The target is a DUF2624 domain-containing protein from Eubacterium: MENNIDDILKDKAFDCMDDKNKQELKELCIKMQGKSVEEALPFLMSYSGRLKNSKCTKSEKQAIIKILLSQLNDNERKQIMKFLKIMGM

The starting binder is a 120-residue nanobody: QVQLVESGGGLVQPGGSLRLSCAASGFSISDALSSWVRQAPGEGFEWVSSITRGGITYDGDSAKGRFTTSRDDAKNTLYLQMSNLQPEDTGVYYCATFYYDSSGNLQLSWGQGTQVTVSS

Predicted complex (target, then binder):
Amino acid sequence: MENNIDDILKDKAFDCMDDKNKQELKELCIKMQGKSVEEALPFLMSYSGRLKNSKCTKSEKQAIIKILLSQLNDNERKQIMKFLKIMGM
Amino acid sequence: QVQLVESGGGLVQPGGSLRLSCAASGFSISDALSSWVRQAPGEGFEWVSSITRGGITYDGDSAKGRFTTSRDDAKNTLYLQMSNLQPEDTGVYYCATFYYDSSGNLQLSWGQGTQVTVSS
């Protein structure tokens, strides 16, 4: 199955997001394609901060963050996840 | 040996200002993605801001309109200028950096923190 953001956002885990927020997430994922950690991390931190104040559950928030990290290599993903875990995400 | 040392914290009254410094050694701060985070008493960590290698800043909700992140590459130092401080800004402030080591692997380094206390 293709790793298609539209199909992923249909999952019930993302029902905490209205259509506008889902569209924003999709646009962010596209914008982050091919970007370095330097370019990606500030967007991740800004978005995760807004996500912290959302109605989404912890599990739903983690699913959203995993989508945003999908374009990073294994080493980069591990280091960013370590930071996010320290930050309570 | 990579090291980050925060300073400039202290006790201020509500509405006051402080400038925090984060002195880096063992790598060039201009080559790193750097962040300020904070931890209030009894709370988890909160992202305050980040600055990219190109000098573009991104602010968390708590920082917008009040805090400015900057960098002095010649001094190898990251700064957080805080204004209009309120009691809820009380906490320990840390700098955290992501940099690539000589093998091309991303590394994360933290400082030990500097205490900011806002109280009348």

The site is mostly helical. Target V37, L41, P42, M45, I80, F83, I86 and M87 offer a hydrophobic surface, accompanied by the polar E38, N75, E76 and Q79. Numbering runs sequentially along each chain, with no antibody scheme. All structures and binding changes here are computed, not measured. Each variant is built on the reference, the best design so far, and compared with it.

We begin with Y58L in CDR2, where the tyrosine rests against target P42. With this mutation, predicted binding weakens. Leucine still touches P42, and binder F98 adds a contact with target V37. A flat aromatic ring probably suits the proline better than a branched chain does.

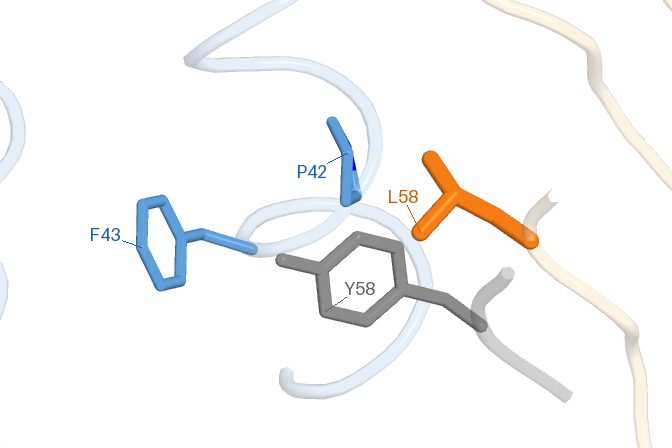
Y58L beside target P42 and F43, with the old side chain gray, the new one orange and target residues blue. Only one of the repeated predictions is pictured each time, with dashes for its possible hydrogen bonds; only those that persist from model to model count as bonds in the text.

R53L replaces a CDR2 arginine that packs against target E38, forming a salt bridge and a backbone hydrogen bond with it. The modelled variant is a weaker binder. It docks differently, with L53 against target F83. Leucine offers the glutamate no polar side chain, which may loosen an anchor for the original pose.

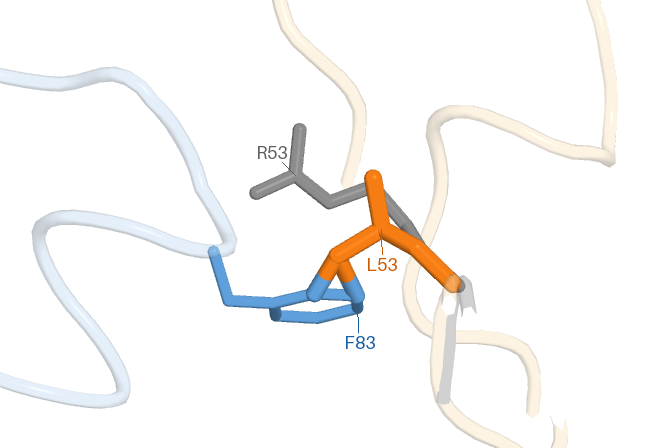
R53L near target F83, with the old binder laid onto the new pose.

S103A changes a CDR3 serine that has no steady target contact. The predicted verdict is an equivalent binder. Alanine makes no steady contact either, so the hydroxyl seems dispensable. The starting design remains the reference.

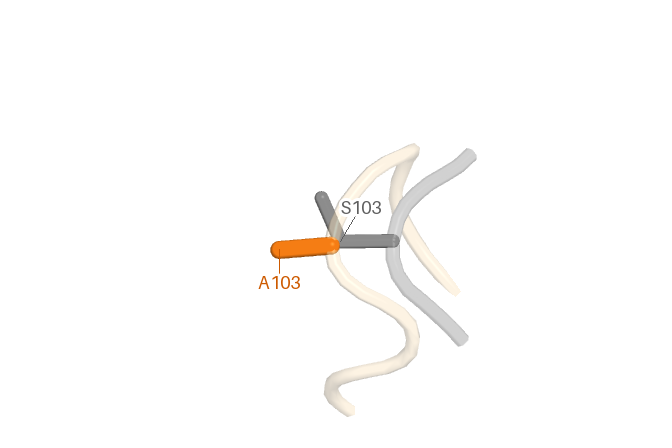
S103A, with no target residue close enough to draw.

Next come R53K, F98V and N105T together. R53 pairs with target E38, F98 in CDR3 lies against target L41, Q79, I80 and F83, and N105 grazes target N75. The computed hold is far looser, and the model cannot place the binder reliably. Shrinking the well-surrounded phenylalanine could leave a cavity, but the three effects cannot be separated.

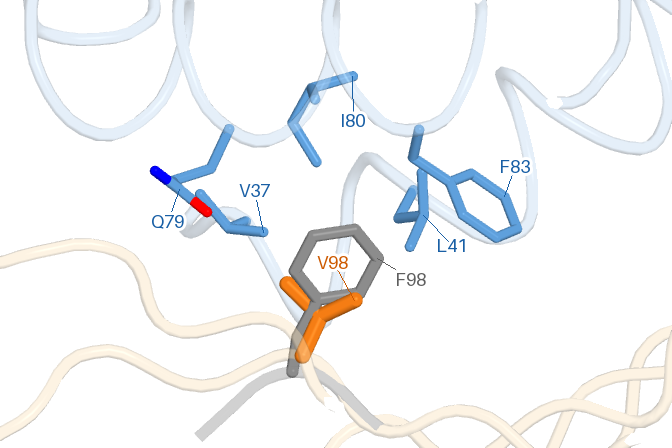
F98V laid onto the earlier pose, among target V37, L41, Q79, I80 and F83.

Now take S30G, G54S, T57V and N105L. Of the old residues, only N105 reaches the target, brushing N75. Predicted binding improves, and this variant becomes the reference. L105 packs against N75, while the other three still lack steady contacts. That packing may help, though changes in loop shape could also contribute.

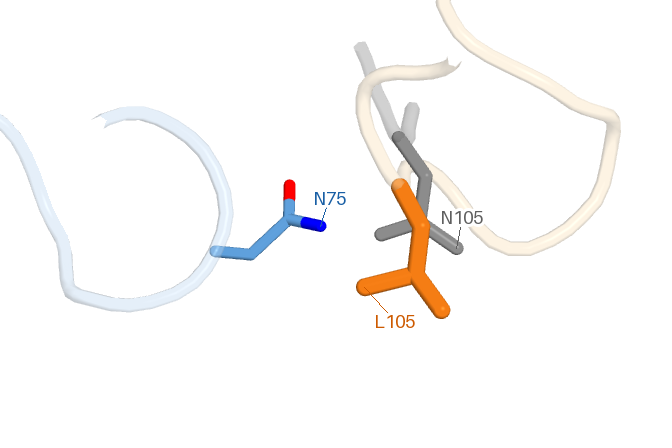
N105L beside target N75.

S28T and Y99W alter residues without steady contacts, and L105R replaces the leucine against target N75. The variant is modelled as about equally strong, so the reference stays. R105 also packs against N75, T28 and W99 gain no steady contact, and binder L108 loses a backbone hydrogen bond to target Q79. Position 105 appears to tolerate different long side chains.

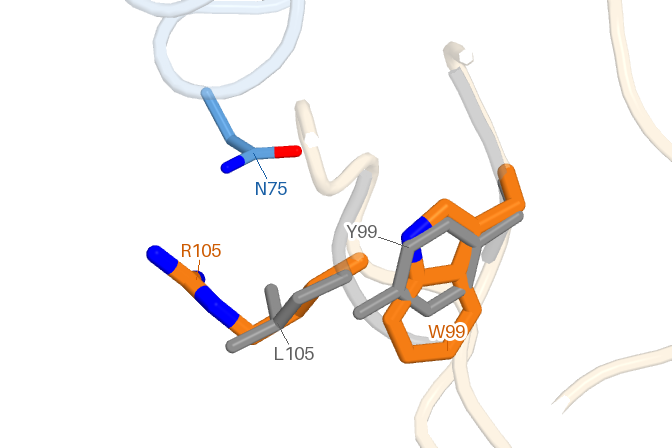
L105R and Y99W, with target N75.

D31R and Y99R also change residues without steady contacts, while L105M revisits the neighbour of target N75. The predicted result is an improved binder, and all three mutations carry forward. M105 keeps the N75 contact, and binder Y100 gains packing against target E76. Neither arginine engages the target steadily, so any contribution from them is probably indirect.

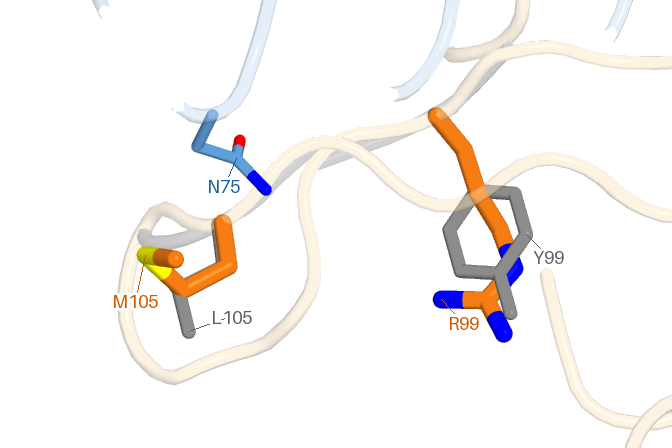
L105M and Y99R, with target N75.

Consider S50T, R53Y and L106P. S50 skims target L41, and R53 forms a salt bridge with target E38. L106 packs against target V37, E76 and Q79, with a backbone hydrogen bond to N75. The predicted hold is far looser, and no dependable pose emerges. Proline lacks a backbone NH and restricts loop shape, making it a plausible cause, though it is not tested alone.

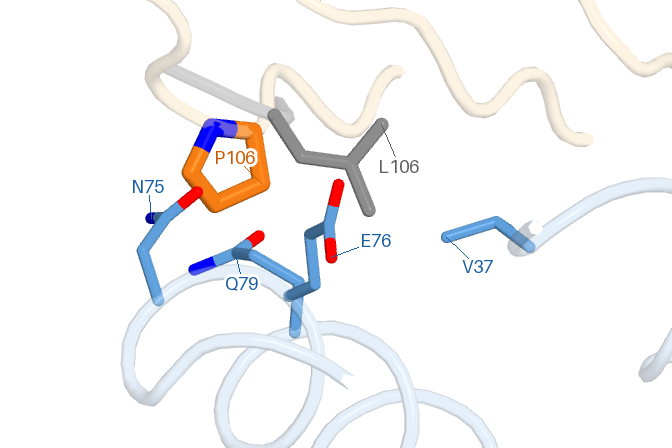
L106P laid onto the earlier pose, beside target V37, N75, E76 and Q79.

L33I, T52V and M105T touch all three CDRs. L33 contacts target V37, E38 and L41, T52 contacts E38, and M105 contacts N75. Predicted binding holds roughly steady, leaving the reference unchanged. I33 keeps V37 and E38 but loses L41, V52 still meets E38, and T105 only grazes N75. These small losses seem tolerable in this combination.

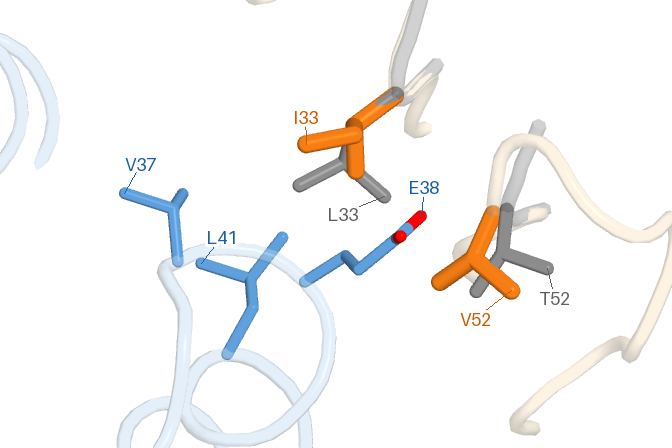
L33I and T52V beside target V37, E38 and L41.

Y58E puts a carboxylate where tyrosine meets target P42. The modelled variant binds more weakly. E58 still touches P42, while target E38 loses its packing with binder T52 and gains some with Y100. Like leucine, glutamate probably makes a poor substitute for the ring.

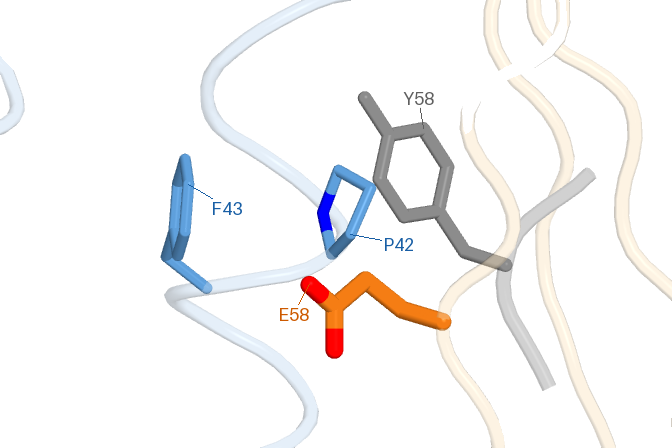
Y58E beside target P42 and F43.

S35K, R53K and L106D replace a serine grazing target L41, the arginine paired with target E38, and the leucine against target V37, E76 and Q79. The predicted verdict is a badly impaired binder, with no reliable pose. Aspartate near E76 could be repelled, and K35 could crowd L41, but neither effect is isolated.

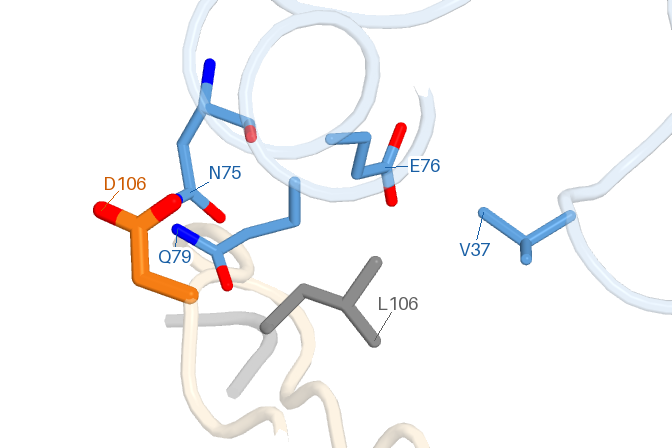
L106D laid onto the earlier pose, beside target V37, N75, E76 and Q79.

L108V shortens a CDR3 residue that packs against target K82 and F83 and makes a backbone hydrogen bond to Q79. The computed hold is looser. Valine only brushes Q79 and F83. Although binder L106 gains target I80, binder V37 loses target F83 and binder F98 loses target Q79. Leucine's extra reach apparently helps seat its neighbours too.

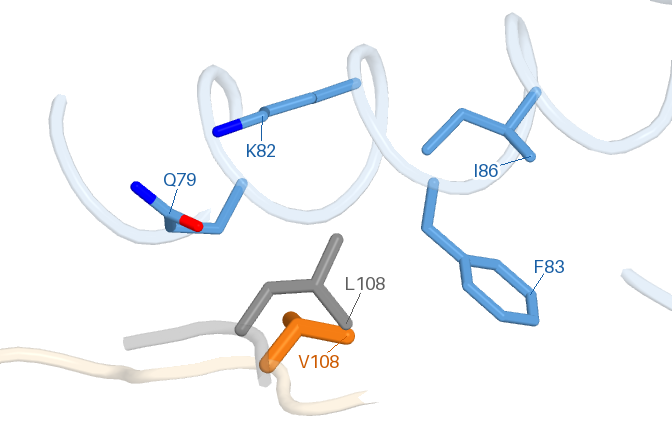
L108V among target Q79, K82, F83 and I86.

Y58L returns, now on the current reference, again replacing the ring against target P42. Predicted binding weakens sharply. L58 keeps that contact, but binder L33 loses its packing with target E38, and Y100 its packing with target E76. The tyrosine may therefore help position the wider interface.

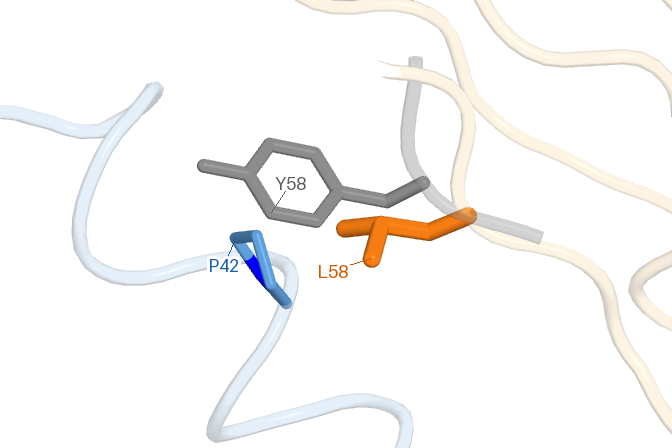
Y58L beside target P42.

R53S replaces the arginine whose contact in this reference is a salt bridge with target E38. The modelled variant binds more strongly and becomes the reference. S53 hydrogen-bonds to E38, including through a backbone bond. Binder F98 gains packing with target V37, and G104 a backbone hydrogen bond to target N75. A small polar residue may let the loops settle closer. Read alongside R53L, this suggests that hydrogen bonding matters more here than positive charge.

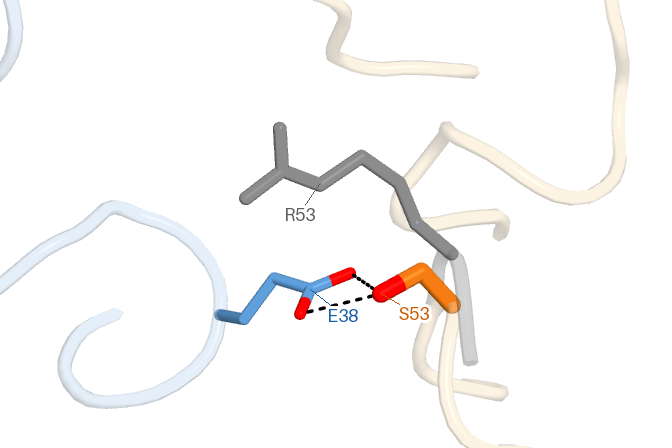
R53S beside target E38.

Next are L33I, S35T and Y100F. L33 contacts target V37, E38 and L41, and S35 grazes L41. Y100 packs against target V37 and E76 and hydrogen-bonds to E76. The predicted verdict is a severely impaired binder whose pose is uncertain. L33I was tolerated in another combination, so suspicion leans toward the lost tyrosine hydroxyl or the added bulk at 35.

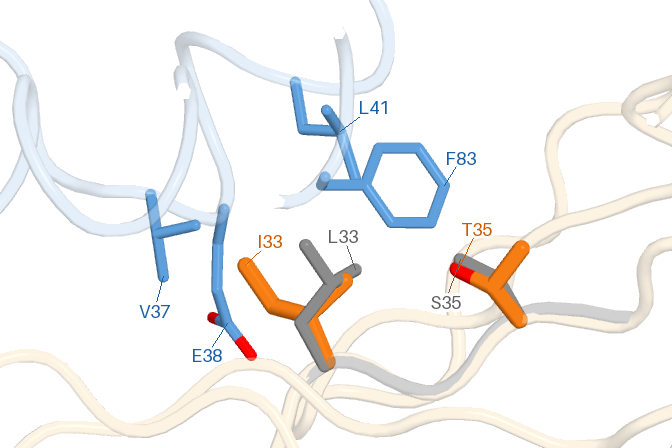
L33I and S35T laid onto the earlier pose, near target V37, E38, L41 and F83.

L33M, G104A and L106Q change the leucine against target V37, E38 and L41, the glycine bonded to target N75, and the leucine against target V37, E76 and Q79. The computed hold is looser. M33 trades V37 for P42, and A104 has no steady contact. Q106 keeps V37 and its backbone bond to N75 but loses E76 and Q79, while binder Y100 loses its hydrogen bond to E76. Together these suggest a poorer fit for CDR3.

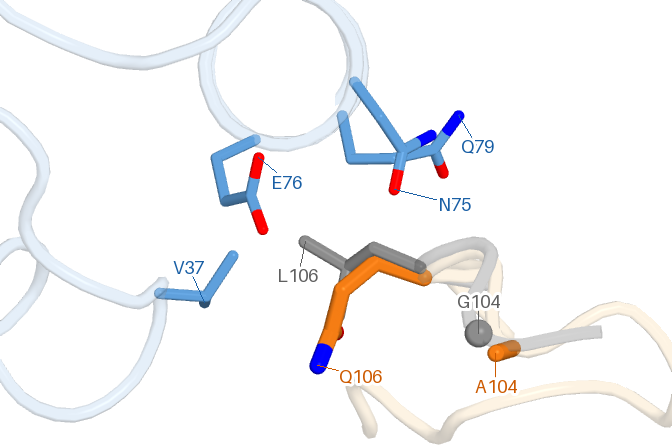
L106Q and G104A near target V37, N75, E76 and Q79.

T52S, F98L and Y100M replace the threonine against target E38, the phenylalanine among target V37, L41, Q79, I80 and F83, and the tyrosine against target V37 and E76. Predicted binding weakens greatly, and the binder docks differently. S52 has no steady contact, L98 brushes target I65, L69 and L84, and M100 packs against L84. Removing both rings plausibly undermines the original pose, though T52S may contribute.

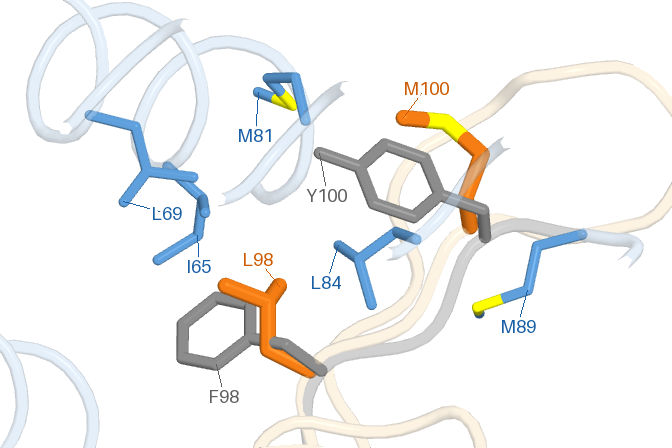
F98L and Y100M near target I65, L69 and L84, with the old binder laid onto the new pose.

The best design overall is the R53S variant, which carries S30G, D31R, R53S, G54S, T57V, Y99R and N105M relative to the start. Its interface is modelled with confidence, and it is predicted to bind far better than the starting nanobody.

Its sequence is: QVQLVESGGGLVQPGGSLRLSCAASGFSIGRALSSWVRQAPGEGFEWVSSITSSGIVYDGDSAKGRFTTSRDDAKNTLYLQMSNLQPEDTGVYYCATFRYDSSGMLQLSWGQGTQVTVSS

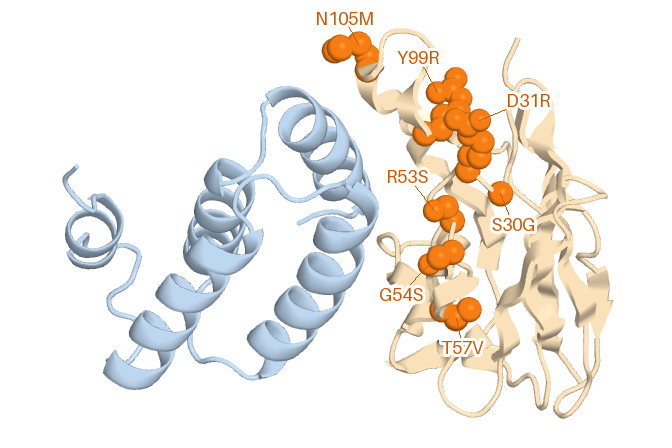
The final complex, with the target pale blue, the binder pale orange and side chains that differ from the start as orange spheres.

For this target, the predictions favor broad hydrophobic coverage with well-placed hydrogen bonds. Single mutations give the clearest guidance: tyrosine at binder position 58 against target P42, serine at 53 bonding to target E38, and leucine at 108 against target K82 and F83.

Combined mutations support, less directly, F98 in the hydrophobic patch, Y100 bonding to target E76, G104 next to target N75, and L106 against target V37, E76 and Q79. Binder L33 and T52 flank target E38 and tolerate conservative changes in one combination. Position 105 is permissive, with longer side chains packing against N75. Binder framework residues V37, F45, W47 and W110 cover target M45, F83, I86 and M87, but their alternatives are untested.

The predictions argue against leucine or glutamate at 58, leucine at 53 and valine at 108. More tentatively, they discourage shrinking the aromatic residues at 98 and 100, enlarging S35, and placing proline or a polar side chain at 106.